The starting design is a 75-residue minibinder with three helices, set against a tRNA 5-hydroxyuridine methyltransferase from Bacilli.

Target sequence: MEQDAYLQSLLPSSTGPFAHMEAYAEEKNIPIMEPAGIHFLMQLIRMHRPERILEIGTAIGYSALRMLEASPESKVVSIERDENRYRDAQHFINKQGAEDRVHLLFGDALELKEEVRKEGSFDFLFIDAAKGKYEEFFHLYEPLLSEGAVIVSDNVLFKGYVADDSHADKRMAKIARKIRNFNNWLVQNPDYHTTIVPIGDGVAITIKK

Starting design: DDDDEDSDEEDDEDRLIMAFIRYYDRAKARLGGGSGDAPLERKLDRFIAWLAKRFGLPPEEVAEIRRDLENALAQ

This is the structural model for those sequences.
């Protein structure tokens, strides 16, 4: 058994509402974290035990609800710009009775800083939005992070194209280049300690110095 | 490079393409087959049709995206 297949076999099976959400996301081609990625995120949440999580990119609420499974006392503020995904997230959050612990904001995260500020400061930032705007999200929301906050950025390796795009078509190479630029900016930034790990589609873990 | 010239719609397309590749690869591993598998081909066909409609993509761009996806998914 290959190492990745072995590690995959050790992950718990999803049951109940999470299995339903996973099936829904697969049917609708909605981006949610892969099993290895979400399990790793949940472990980081258990280790950090955040009070207040900011999530950029709700999708259908899968990672928000998984983070709350890992830390039931946490609160989540989650931002989604796609109206259909936002309504899906409302449905799933309500179905799990988590309305009091997840505050959904509909809109572009670049335009919602004042609404987010009203929720207080955050000790965990999860960015589940792809490419292009990671750096902008950092600049906009970093001032709302408390001392010792942890920042997690998903999808930072993109099937290995970020490391080597020599055989990628133009579109894939363009996407990879944007992510590579973000990764370089993040690891070279003197204000942060960053480690990138090849779990799922790549996860960057950043802590403010 | 091109960072200053990207549109919000192009960023959304790329995000959805990245997400689809993740789901397709997971489905491929479960079925034990390559991109030519009939169930996998239907997933790709459906995604391409949906993407094209959502963003009003012209036929030549749809063909380009499909080729790019097929190449990425063959890995």

Helix 1 supplies most of the interface. Its acidic beginning faces target lysines and arginines, its M18 and I21 rest against target F158, and its R22 and D25 pair with opposite charges. Helix 2 adds salt bridges, while helix 3 runs alongside target D169, R171 and M172. All structures and outcomes here are computed, not measured, with a model's score for the interface serving as a prediction of binding.

## Round 1: Y23R

Problem: What happens when Y23R replaces an aromatic ring on binder helix 1 with a long, positive side chain?

Solution: The variant is far superior by the score and becomes the working design. The tyrosine only grazes target A25, I30 and P31, whereas the arginine hydrogen-bonds to target N29. A flexible donor plausibly suits this polar loop residue better. Other shifts may contribute: binder D8 and D14 gain salt bridges to target R81 and K178, respectively, and binder L16 settles against target P31.

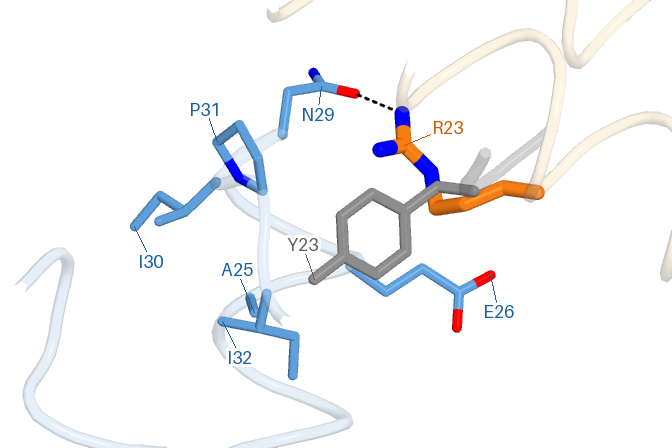
Y23R near target N29, I30 and P31, with the old side chain gray, the new one orange and target residues blue. Only one of the repeated predictions is pictured each time, with dashes for its possible hydrogen bonds; the description keeps to bonds found in a majority of the models.

## Round 2: D14F

Problem: How does the design respond to D14F, which trades an acid on helix 1 for a hydrophobic ring?

Solution: It is far inferior by the score, so D14 stays. In the working design, this aspartate bridges to target R171 and K178 and touches target I175. The variant cannot be placed reliably, leaving its contacts unknown, but a bulky, uncharged ring is probably a poor match between two positive side chains.

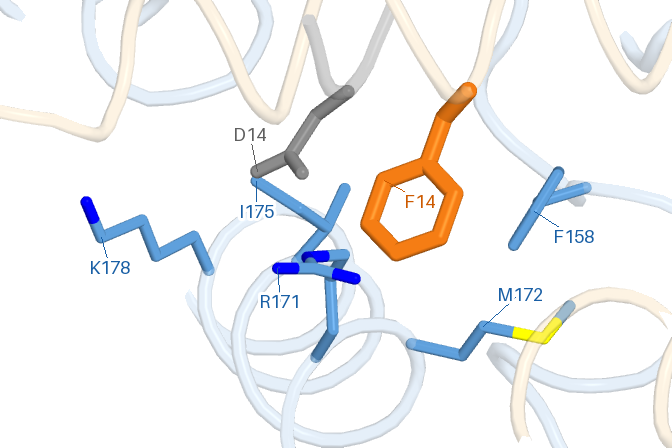
D14F beside target R171, I175 and K178.

## Round 3: M18F+A72F

Problem: M18F+A72F puts phenylalanines on helices 1 and 3. What follows?

Solution: By the score, the pair is far inferior, and it is dropped. Binder M18 normally nestles against target F158 and I175. Binder A72 touches target M172 and makes a backbone hydrogen bond to target K159. Rigid rings may crowd these sites, but no dependable arrangement emerges, and neither substitution can be blamed alone.

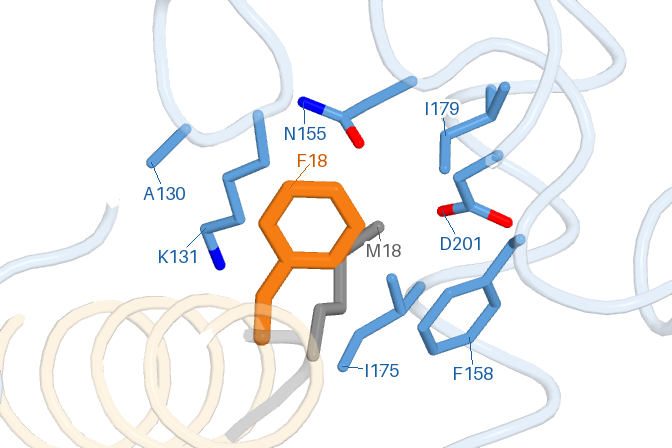
M18F among target F158, I175 and I179.

## Round 4: L31R

Problem: Does L31R, adding a positive charge late in helix 1, make a difference?

Solution: The score is essentially level, and the working design keeps leucine. Neither side chain holds a lasting contact with the target, which probably explains the indifference.

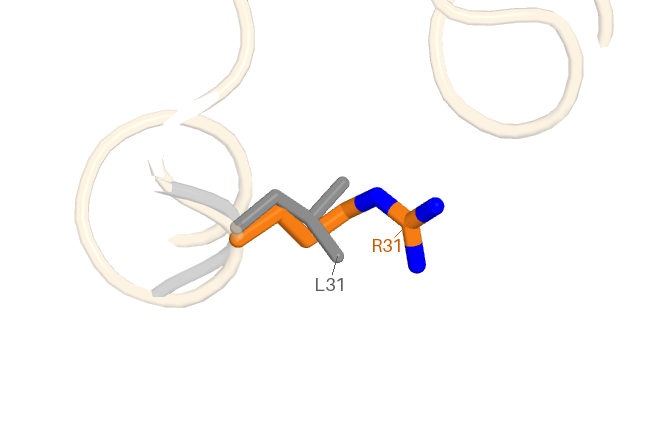
L31R, with no target residue near enough to show.

## Round 5: F47S

Problem: What comes of F47S, which exchanges a large ring on helix 2 for a small polar group?

Solution: The result is far inferior by the score and is discarded. Binder F47 leans on target N29, while the serine variant has no trustworthy placement. That contact alone hardly explains so large a loss, so the ring may also brace the binder's own helices.

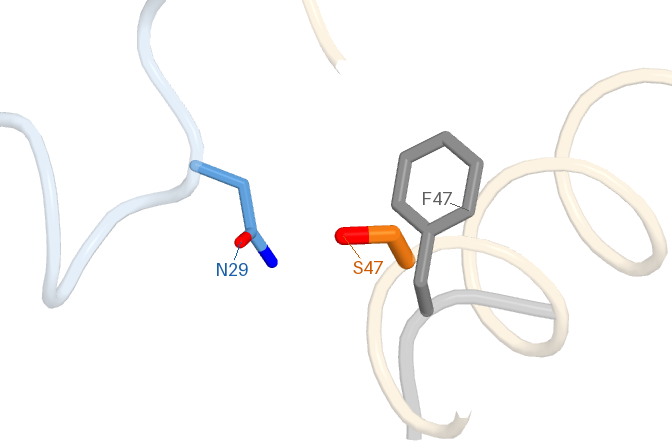
F47S next to target N29.

## Round 6: R22Y+R26N

Problem: How does R22Y+R26N fare, with two helix 1 arginines turned into neutral side chains?

Solution: It is comparable by the score and is not adopted. Binder R22 forms a salt bridge with target D201 and hydrogen-bonds to target N155 and the L157 backbone. The tyrosine instead lies against target E34, G200 and D201. At binder position 26, a salt bridge to target E34 gives way to a hydrogen bond with target Q8. The new contacts may offset the lost charge pairs.

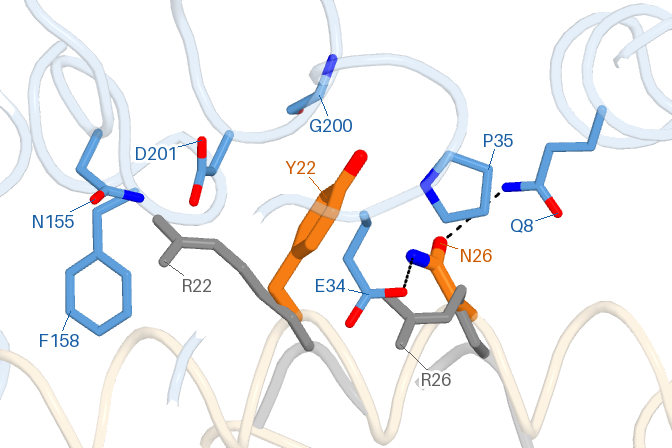
R22Y+R26N near target Q8, E34, G200 and D201.

## Round 7: K43T+D68H

Problem: What is the effect of K43T+D68H, replacing a base on helix 2 and an acid on helix 3?

Solution: This variant is inferior by the score, so neither change is kept. Threonine gives up the salt bridge from binder K43 to target E26. Histidine removes a like-charge pairing with target D169, hydrogen-bonds to it and touches target R171, but binder I17 loses contact with target R171 and M172. The losses apparently outweigh the gains, though each substitution's share is unresolved.

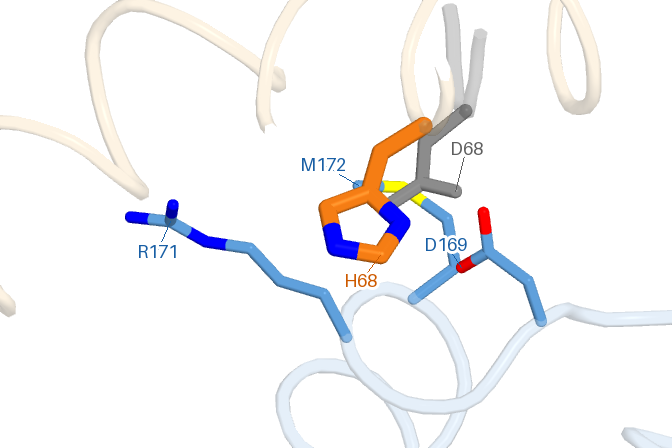
D68H beside target D169, R171 and M172.

## Round 8: R26E+R67P

Problem: R26E+R67P reverses a charge on helix 1 and places proline in helix 3. How does it compare?

Solution: The pair proves far inferior by the score and is set aside. Binder R26 ordinarily pairs with target E34, while binder R67 only brushes target D169. The variant's position on the target is uncertain. Glutamate could repel target E34, and proline, lacking a backbone hydrogen-bond donor, could distort helix 3.

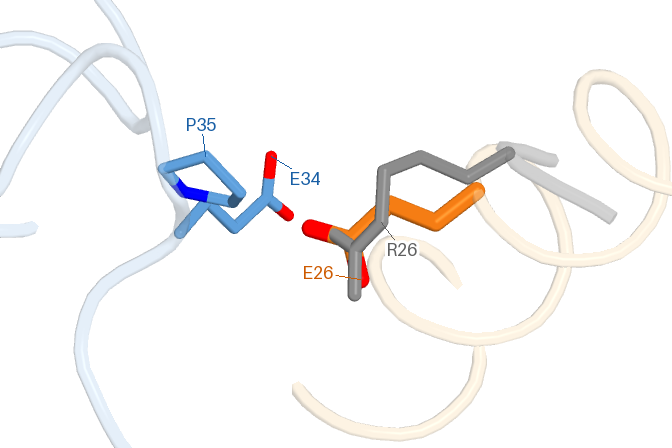
R26E near target E34 and P35, with the variant overlaid on the earlier design's pose.

## Round 9: L16F+D25A

Problem: Where does L16F+D25A lead, enlarging one helix 1 side chain and trimming another?

Solution: It leads to a design far inferior by the score, which is not retained. Phenylalanine preserves the leucine's contact with target P31 and also reaches target N29. Alanine cannot reproduce the salt bridge from binder D25 to target K159, and binder Q75 lets go of target Y161. The missing bridge is a plausible cause, although the ring's effect is not separated from it.

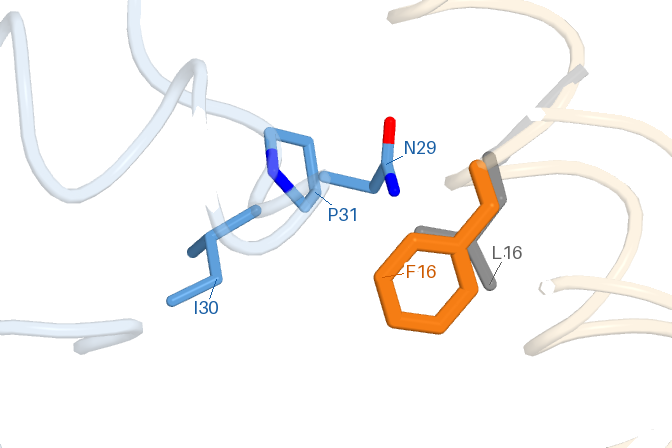
L16F alongside target N29, I30 and P31.

## Round 10: D68K

Problem: What does D68K, a lone charge reversal on helix 3, do?

Solution: By the score it is far inferior, and the working design stands. Binder D68 sits close to the similarly charged target D169, so lysine might seem a natural partner. However, target K170 and R171 are also nearby and may repel it. This remains an inference, because the variant has no reliable modelled position.

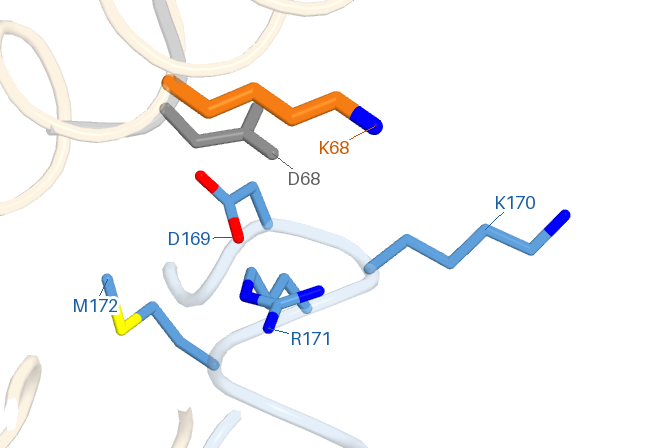
D68K near target D169, K170 and R171.

## Round 11: D14M+M18F

Problem: How does helix 1 take to the more hydrophobic combination D14M+M18F?

Solution: The combination is inferior by the score and goes no further. Methionine at binder position 14 touches target K174 and I175 but forfeits the salt bridges to target R171 and K178. Phenylalanine at position 18 keeps target F158 and exchanges target I175 for N155 and I179. As in round 2, losing the acid may be costly, while the effect of M18F alone stays unknown.

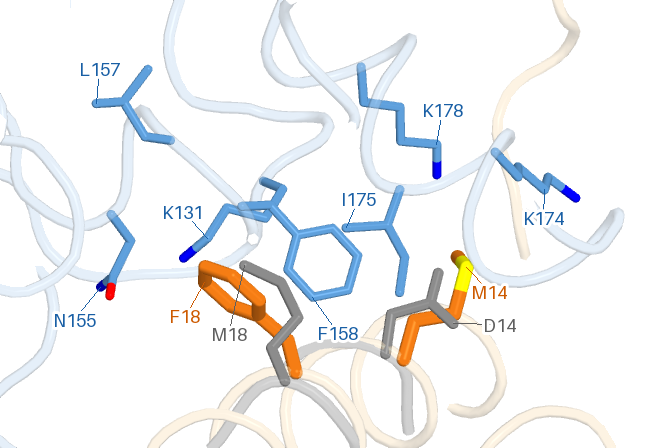
D14M+M18F among target N155, F158, K174, I175 and K178.

## Round 12: R26A

Problem: What changes when R26A cuts a helix 1 arginine back to a methyl group?

Solution: The score hardly moves, and R26 remains. Alanine loses the salt bridge to target E34 and makes no lasting contact of its own. Either that bridge matters little, or gains such as binder R23 pairing with target E26 compensate.

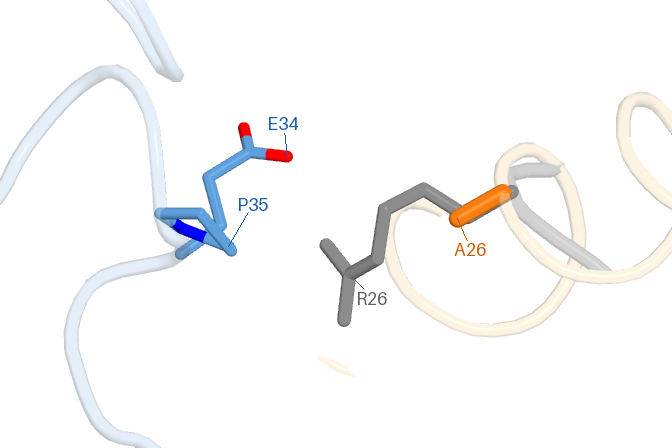
R26A facing target E34 and P35.

## Round 13: K43E

Problem: How does K43E, turning a positive charge on helix 2 negative, affect the design?

Solution: The two designs are about equal by the score, so lysine is retained. Glutamate loses the salt bridge to target E26 and finds no steady partner. That bridge therefore seems dispensable, which points toward D68H in round 7 without proving it responsible.

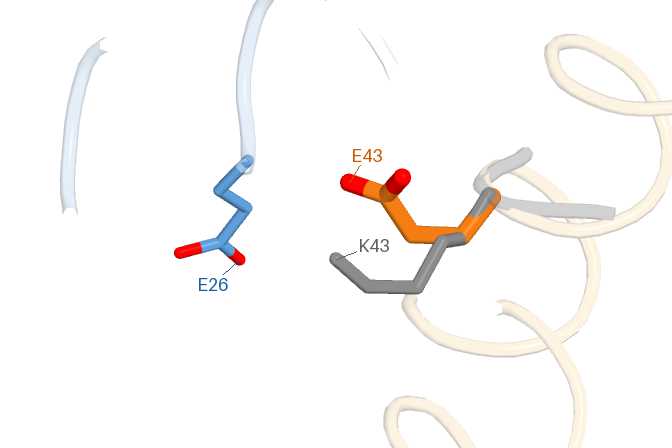
K43E opposite target E26.

## Round 14: R26Q

Problem: What results from R26Q, which puts a neutral amide on helix 1?

Solution: It roughly ties with the working design by the score and is not carried forward. Glutamine only skims target E34, where arginine forms a salt bridge. Together with rounds 6 and 12, this suggests that binder position 26 needs no positive charge. The loss in round 8 more likely reflects the proline, the added negative charge, or both.

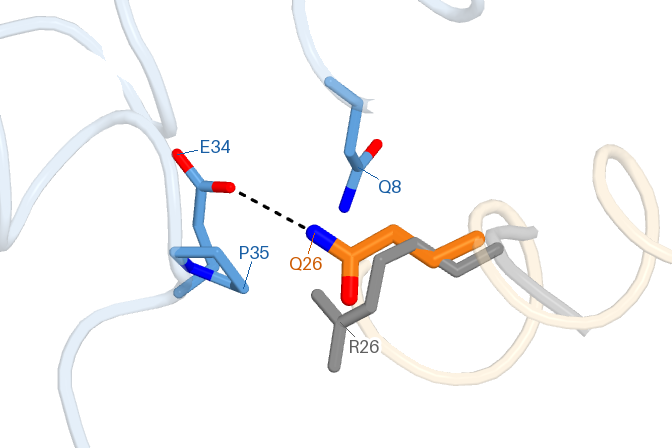
R26Q near target Q8, E34 and P35.

## Round 15: W50F+D68E

Problem: W50F+D68E shrinks a ring on helix 2 and lengthens an acid on helix 3. What is the outcome?

Solution: The pair is superior by the score, and both substitutions enter the working design. Phenylalanine rests on target N29, as tryptophan does. Glutamate still touches target D169 but now forms a salt bridge with target R171. Binder I65 also gains contact with that arginine, while binder D14 and I17 lose theirs. Glutamate's longer reach is an appealing explanation, though neither change is tested alone.

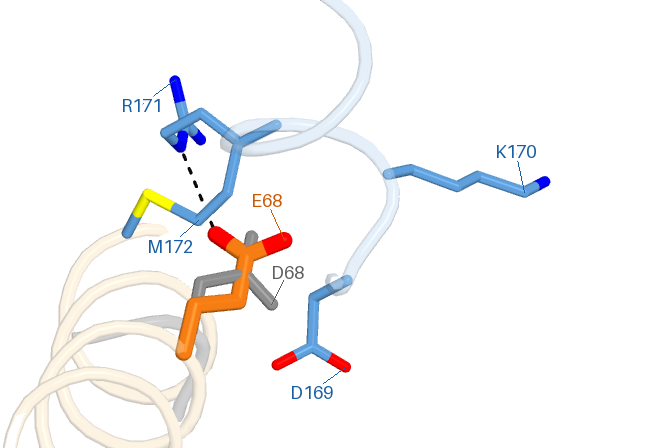
D68E beside target D169, K170, R171 and M172.

## What this target wants

The best design overall carries Y23R+W50F+D68E. It is far superior to the start by the score, and its interface is predicted with confidence.

Final design: DDDDEDSDEEDDEDRLIMAFIRRYDRAKARLGGGSGDAPLERKLDRFIAFLAKRFGLPPEEVAEIRRELENALAQ

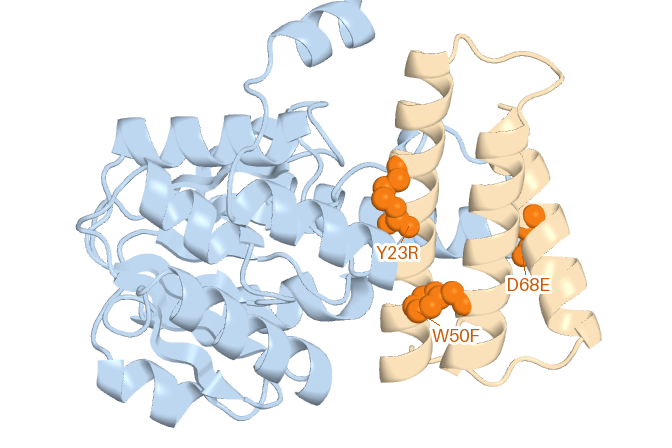
The final complex, with the target pale blue, the binder pale orange and the side chains of Y23R+W50F+D68E as orange spheres.

The predictions favor a hydrophobic center surrounded by matched polar groups. Binder I17, M18 and I21 cover the patch formed by target F158, M172, I175 and I179, while binder L16 and A19 meet target P31. Around them, the preferred binder residues are arginine at 23 for target N29 and an acid at 14 for target K178. Paired substitutions give more tentative support to aspartate at 25 for target K159, glutamate at 68 for target R171, and a small residue at 72. Binder position 47 favors its aromatic ring over serine, whereas positions 26, 31 and 43 allow some variation.

The predictions argue against hydrophobic replacements at binder position 14 and lysine at 68. They also suggest caution with proline in helix 3 and phenylalanine at 16, 18 or 72, although each of these appears only alongside another change.